The target was the hydrogenase maturation factor HypA from the Terrabacteria group.

Target sequence: MHELSIAEAIVRIADAHAAGRRVMCVEVAIGHLRQVVPSALEFAFELVAVGTAVEGAELDVVTVPAEGRCRACATVTVLDGFPLHCAACGGLDLQLLRGEELRVESLELDETTMEGVGSGD

Starting minibinder, 70 residues: PRLTREDWERLFEELYERRDGMSPARFRRLLNRLKARAEEDGYVVEEEEEEEEEEDGLGLDVDLTFRPAQ

The predicted pose of the binder on its target:
């Protein structure tokens, strides 16, 4: 588990998309199977963001439940942890549908730059 | 809420593991911020002196010990 590395990735993405505007809030989706402690990630984010357009921004962490489709019985099952198994039949051959996400969902930018005004002339 | 002792230990360990990938100045800045926040959470952050074996290095090998402030 690497909260500092994840925080650096989030800040890098947000800073690049801000294009010189200040970032007020970053919403991220983190898959359950990433085994991230949200409060540790929030602190790591605050620490890494210093000196960037992301400094002082709020981090909103949304955990995505893990789910897999059993290849033996086609049941979609919730995956709580390892080892991964089908809750219906006990099968181990699963197609992972979600639970490994590491994605920036949205950015809230400074009001003067948040409008996303089309190209001015 | 506050991070657990284990959470703090993992964050410091991760920072230490990443030391070679950052400038000494950045490492020291991040380390100081981690220590300050851990102390705000009620931990005493102590550095052990046993890392200095020679005078040829100004290494930043720091072993930290965490314990409740009580």
């Amino acid at each position: 588990m690497h909260e500092l590395s994840i925080a650096e990735a989030i800040v890098r993405i947000a800073d690049a998309h801000a294009a010189g505007r200040r970032v007020m809030c970053v919403e991220v989706a983190i898959g359950h199977l990433r085994q991230v402690v949200p409060s540790a990630l929030e602190f790591a984010f605050e620490l890494v963001a210093v000196g960037t357009a992301v400094e002082g921004a709020e981090l909103d962490v949304v955990t995505v439940p893990a789910e897999g489709r059993c290849r033996a019985c086609a049941t979609v099952t919730v995956l709580d942890g390892f080892p991964l198994h089908c809750a219906a039949c006990g099968g181990l051959d699963l197609q992972l549908l979600r639970g490994e996400e590491l994605r920036v969902e949205s950015l809230e930018l400074d009001e003067t730059t948040m409008e996303g005004v089309g190209s001015g002339d | 809420p506050r991070l657990t002792r284990e959470d703090w230990e993992r964050l410091f360990e991760e920072l230490y593991e990443r030391r070679d990938g950052m400038s000494p100045a950045r490492f020291r800045r991040l380390l100081n911020r981690l220590k300050a926040r851990a102390e705000e959470d009620g931990y005493v952050v102590e550095e052990e002196e046993e890392e200095e074996e020679e005078e040829d290095g100004l290494g930043l090998d720091v072993d930290l010990t965490f314990r409740p402030a009580q």

Nothing was measured experimentally; all structures and effects on binding were predicted by a model.

Step 1 tested R18M+R33M, which on this prediction would leave binding about the same. The model could not place the starting design reliably on HypA. In the variant, binder M18 in the first helix lay against target L4, S5 and E8, and binder M33 in the second helix met target L47 and V50. Trading two charged side chains for nonpolar ones thus gave identifiable contacts but no net advantage, and the starting design remained the running best.

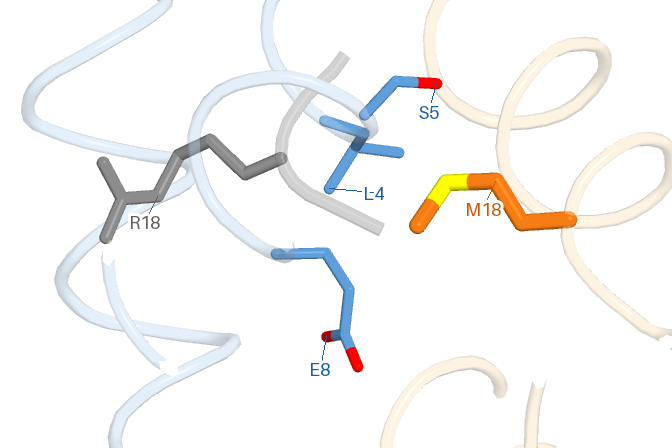
R18M near target L4, S5 and E8, with the old binder laid onto the new pose, the old side chain gray, the new one orange and target residues blue. The close-ups each come from a single predicted structure, whose polar contacts are dashed; the text goes by what most predictions agree on, which may be fewer bonds.

Step 2 introduced L3Y, and its predicted effect on binding was negative. The mutation put a larger, aromatic side chain with a polar hydroxyl in the loop near the binder's N terminus. Neither version had a dependable position on the target, so no contact could explain the decline. The binder kept L3.

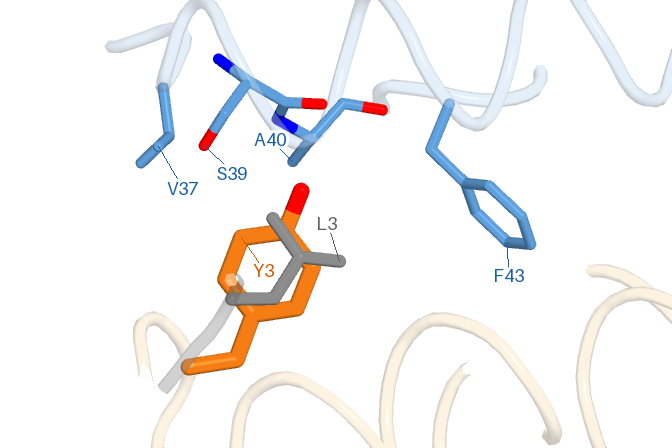
L3Y with target V37, S39, A40 and F43.

For R18N, in step 3, the takeaway was that predicted binding held roughly steady. A short, neutral amide replaced the long, positive side chain in the first helix, and the binder's placement stayed uncertain. The mutation was not kept, and it revealed little about what arginine might do in a settled interface.

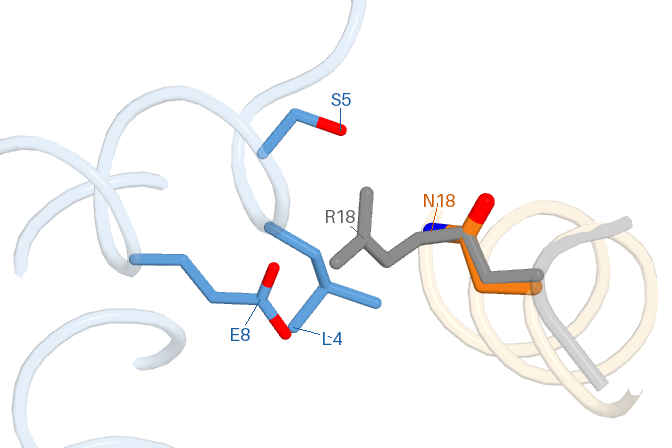
R18N with target L4, S5 and E8.

In step 4 the binder was changed by R33M alone, and what followed was an enhancement of predicted binding. The complex took on a definite arrangement, with binder M33 against target L47 and V50. Flexible, nonpolar methionine probably suited this hydrophobic patch better than a charged arginine did. Step 1 had included the same mutation without a gain, which suggested that losing binder R18 had cancelled the benefit. The R33M design became the running best.

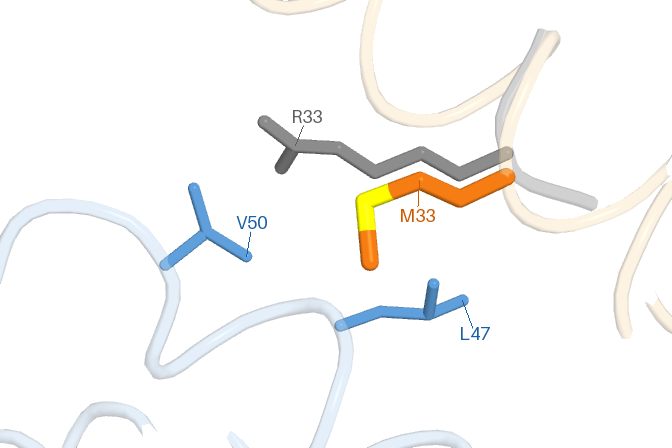
R33M with target L47 and V50.

Step 5 tried L3P, which according to the model would make binding weaker. In the running best, binder L3 rested against target S39 and A40; with proline, the binder could no longer be placed with confidence. Proline has less reach than leucine and restricts the backbone, and either property may have spoiled the loop's fit. The mutation was dropped.

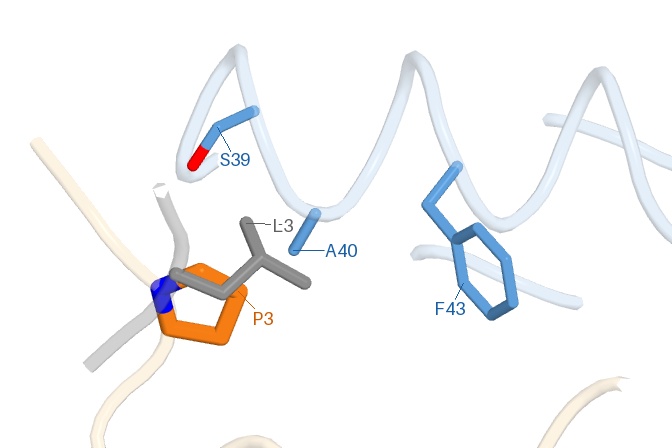
L3P with target S39, A40 and F43.

Step 6 combined P1S+M33V, and the computed effect on binding was negative. Binder P1 had touched target S39, while binder M33 had spanned target L47 and V50. The variant had no reliable binding arrangement. Valine is nonpolar but short and branched, so it may have failed to reach the patch, although the serine at the N terminus could also have been responsible. Neither mutation was retained.

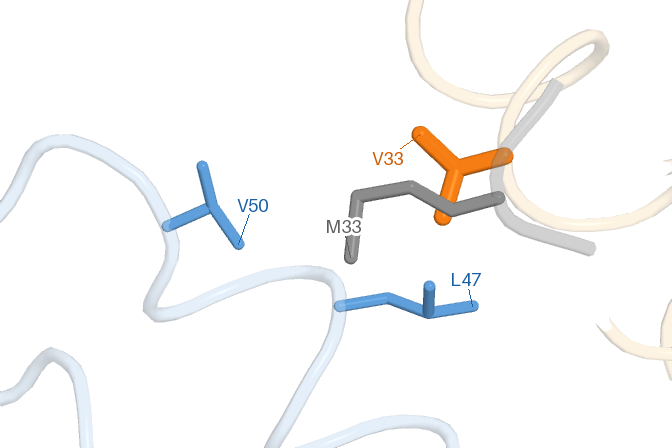
M33V with target L47 and V50.

The takeaway for L3F, in step 7, was that predicted binding deteriorated sharply. Leucine's packing against target S39 and A40 again gave way to an uncertain placement. Phenylalanine is strongly hydrophobic, so that property alone was evidently insufficient. Together with the tyrosine and proline results, this pointed to a site suited to leucine's size and shape, and binder L3 stayed.

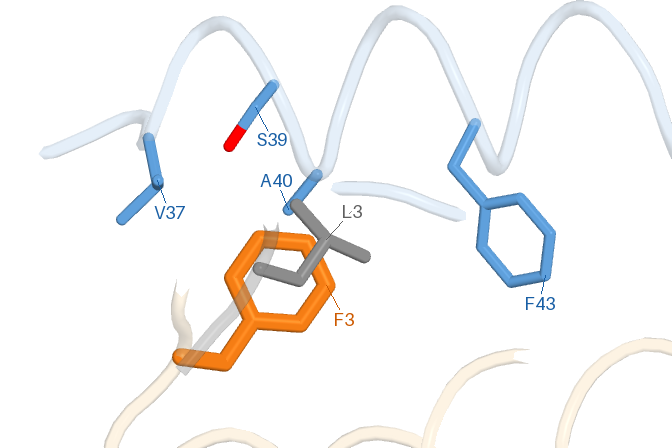
L3F with target V37, S39, A40 and F43.

Step 8 altered the second helix with L30T, and the model predicted impaired binding. Binder L30 had leaned on target L47, one helical turn from binder M33, whereas the threonine variant found no clear position on the target. A smaller, partly polar side chain probably covered the target leucine less well, and threonine is also less favorable in a helix. The running best was unchanged.

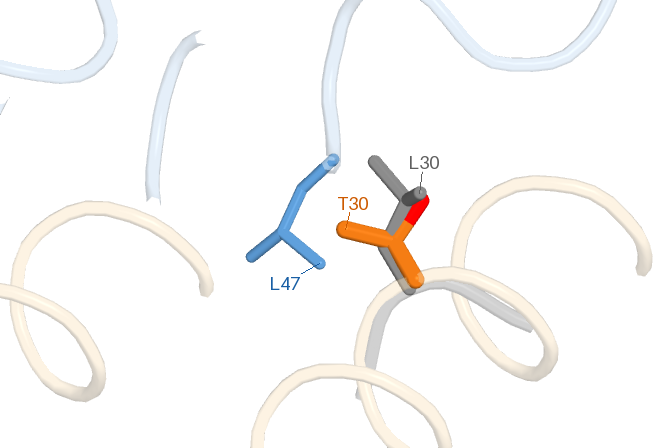
L30T with target L47.

Step 9 tested E47M, which on this prediction would make binding stronger. Binder position 47 lay in the first strand, and neither glutamate nor methionine made a lasting contact with the target, so the contacts did not explain the gain. An indirect effect of removing a charge from a very acidic stretch was one possibility. E47M joined R33M in the running best.

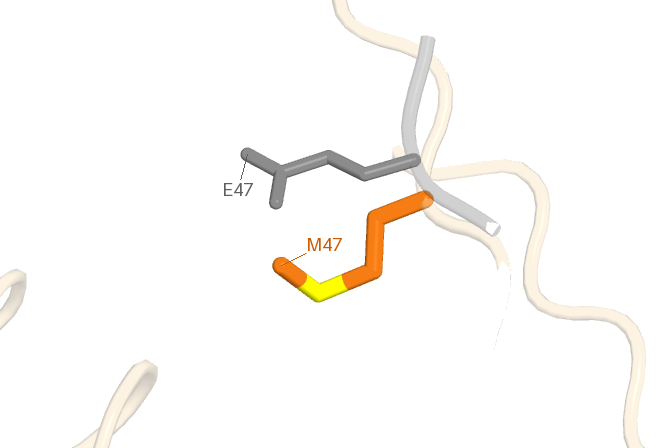
E47M, with no target residue close enough to be drawn.

Step 10 paired S23T+L34I, and the predicted effect on binding was strongly positive. Binder position 23, in a loop, had no persistent target contact before or after. In the second helix, binder L34 had touched target L47, while I34 reached both F43 and L47. Nearby, binder R29 gained a salt bridge to target E55, and binder M33 added packing against target E46.

Isoleucine branches closer to the backbone than leucine, and that shape may have seated the helix more snugly on the hydrophobic patch. Neither mutation was tested alone, however, so the credit belonged to the pair. Both were carried into the running best.

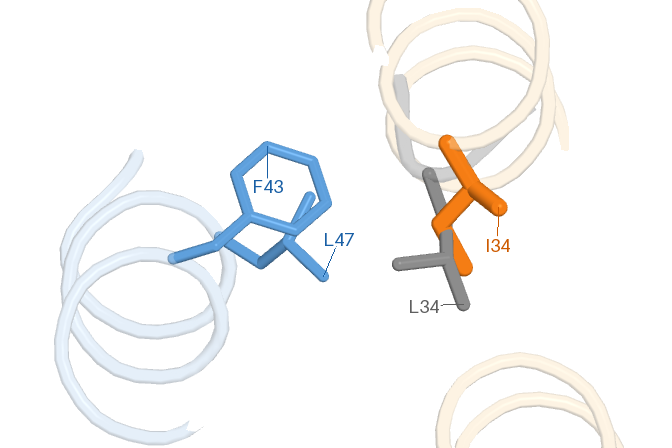
L34I with target F43 and L47.

For L15I+R26W, in step 11, the upshot was that modelled binding deteriorated greatly. In the binder's first helix, I15 packed against target L4, which L15 had only grazed, and binder D7 settled against target V37. In the second helix, R26 had donated hydrogen bonds to the backbone of target V48 and V50, whereas W26 merely lay against V50. Binder R29 and L30 both lost their packing on target V50, and the salt bridge from R29 to target E55 disappeared.

Arginine can offer several hydrogen bonds to the exposed carbonyls at the end of a target helix, an anchor that tryptophan probably could not reproduce. A contribution from L15I could not be excluded, and both mutations were discarded.

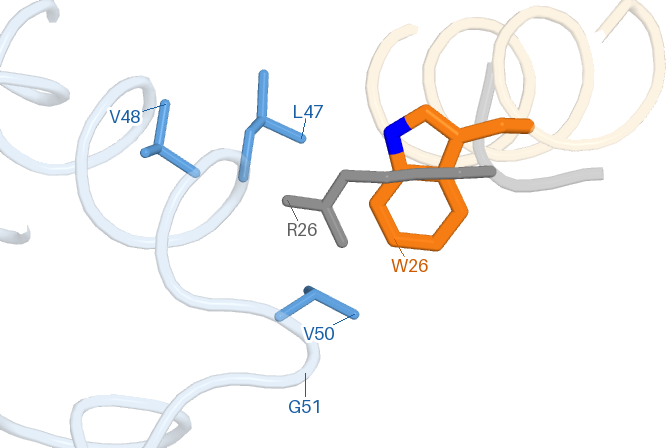
R26W with target L47, V48, V50 and G51.

In step 12 the first helix was changed by E14K, and a large impairment of predicted binding followed. Binder E14 had packed against target H2 and L4 and hydrogen-bonded to the backbone of target E3 and L4, despite lying near the negative charge of E3. Lysine removed that pairing of like charges but only brushed target M1 and L4. It cannot accept hydrogen bonds from backbone amides, which probably mattered more.

Binder R10 also lost its salt bridge to target E3, and binder L3 lost contact with target S39. New packing of binder L11 against target F43 and L47 did not compensate, so E14 was retained.

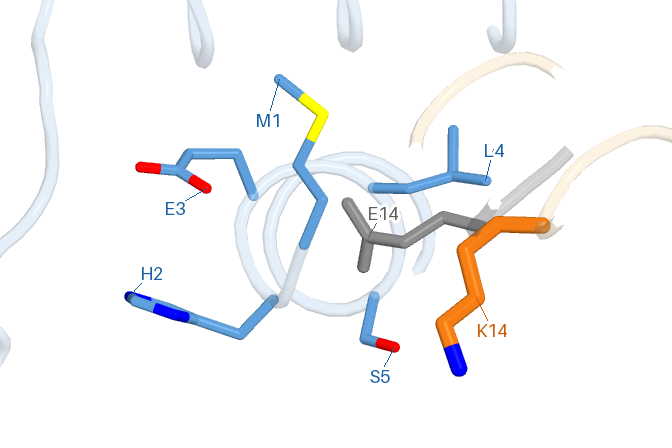
E14K with target M1, H2, E3, L4 and S5.

Step 13 tried E51D, which by the model's estimate would make little difference to binding. The mutation shortened a side chain in the binder's first strand while preserving its charge. Neither residue engaged the target consistently, in keeping with the outcome, and the running best kept E51.

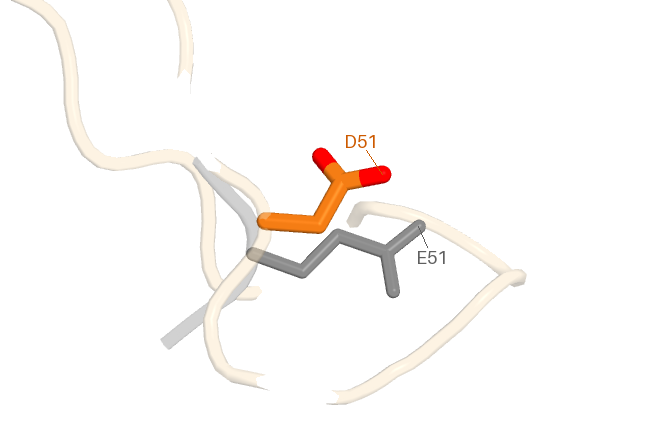
E51D, with no target residue near enough to be shown.

Step 14 introduced D7E, and its computed effect on binding was negative. At this position in the binder's first helix, aspartate and glutamate alike only skimmed target V37. The charge was the same and the side chain just one methylene longer, and the contacts offered no explanation for the loss. The mutation was set aside.

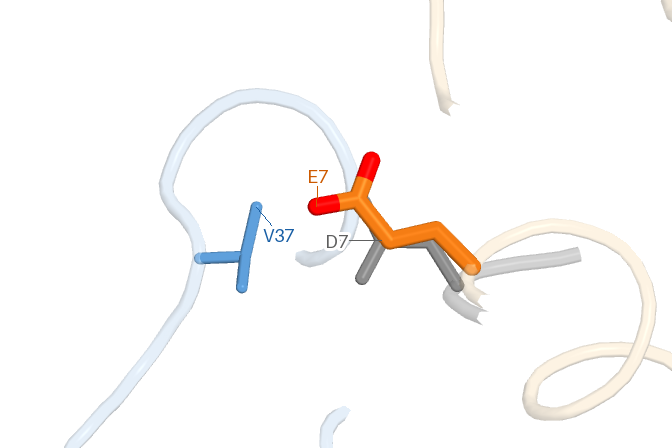
D7E with target V37.

The takeaway for E14Q, in step 15, was that predicted binding held about steady. Binder Q14 preserved the packing against target H2 and L4 and the hydrogen bonds to the backbone of target E3 and L4. It added hydrogen bonds to the target's M1 backbone and E3 side chain, while binder R10 gained packing against E3. Glutamine, like glutamate and unlike lysine, can accept hydrogen bonds, so this ability seemed more important than negative charge. The extra contacts brought no clear gain, and E14 stayed.

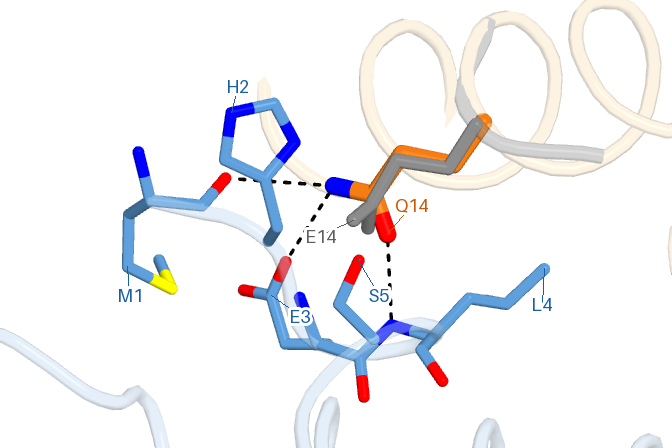
E14Q with target M1, H2, E3, L4 and S5.

Step 16 changed the first helix by W8L, with no appreciable net effect on predicted binding. Binder W8 had rested on target F43, but the smaller leucine made no sustained target contact, and binder R37 lost its salt bridge to target E46. Meanwhile, binder P1, L3 and D7 gained packing against target S39, F43 and A40, respectively. These gains may have offset the losses. The running best kept W8.

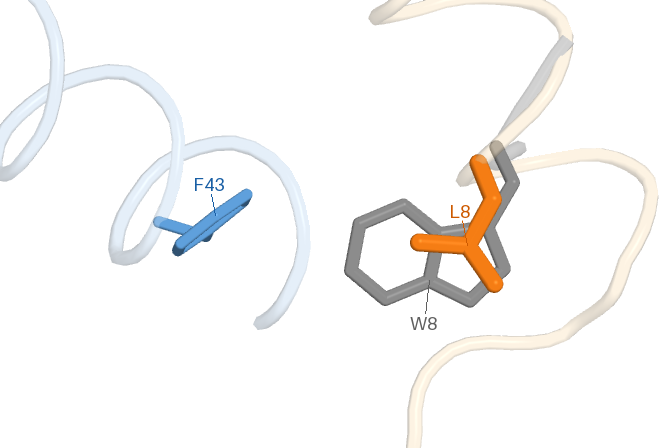
W8L with target F43.

The best design overall was the one reached in step 10, carrying S23T+R33M+L34I+E47M. It had a confidently modelled interface and was predicted to bind far better than the starting design.

Final sequence: PRLTREDWERLFEELYERRDGMTPARFRRLLNMIKARAEEDGYVVEMEEEEEEEEDGLGLDVDLTFRPAQ

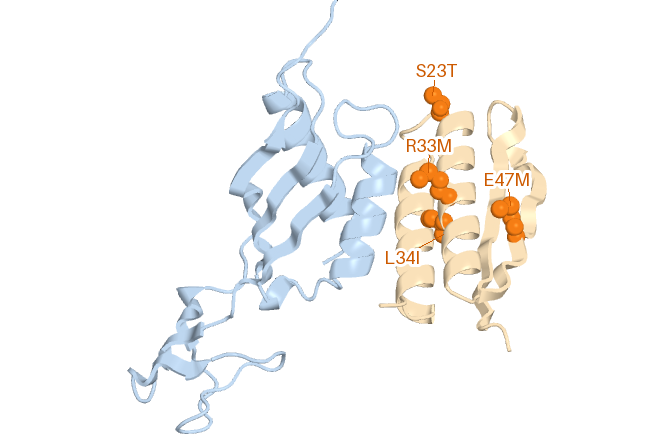
The whole final complex, with the target pale blue, the binder pale orange and the side chains that differ from the start shown as orange spheres.

Taken together, the predictions favored a binder whose second helix covered target F43, L47 and V50 with nonpolar side chains: leucine at 30, methionine at 33 and isoleucine at 34, the last tested only alongside S23T. Arginines bordered this patch, with binder R26 bonding to the backbone of target V48 and V50, and binder R29 and R37 forming salt bridges to target E55 and E46, respectively. Methionine at binder position 47 was also favored, although it had no stable contact with the target.

At the target's N-terminal end, the predictions favored a hydrogen-bond acceptor, glutamate or glutamine, at binder position 14. On either side, binder R10 paired with target E3, and binder R18 paired with target E8 while hydrogen-bonding to S5 and packing against L4. Leucine was the preferred residue tried at binder position 3, beside target S39 and A40, whereas binder position 8 tolerated either tryptophan or leucine.

The binder changes to avoid, on these predictions, were an aromatic residue or proline at 3, glutamate at 7, lysine at 14, threonine at 30 and a return to arginine at 33. Tryptophan at 26 and valine at 33 were also suspect, although each was tested only together with another mutation.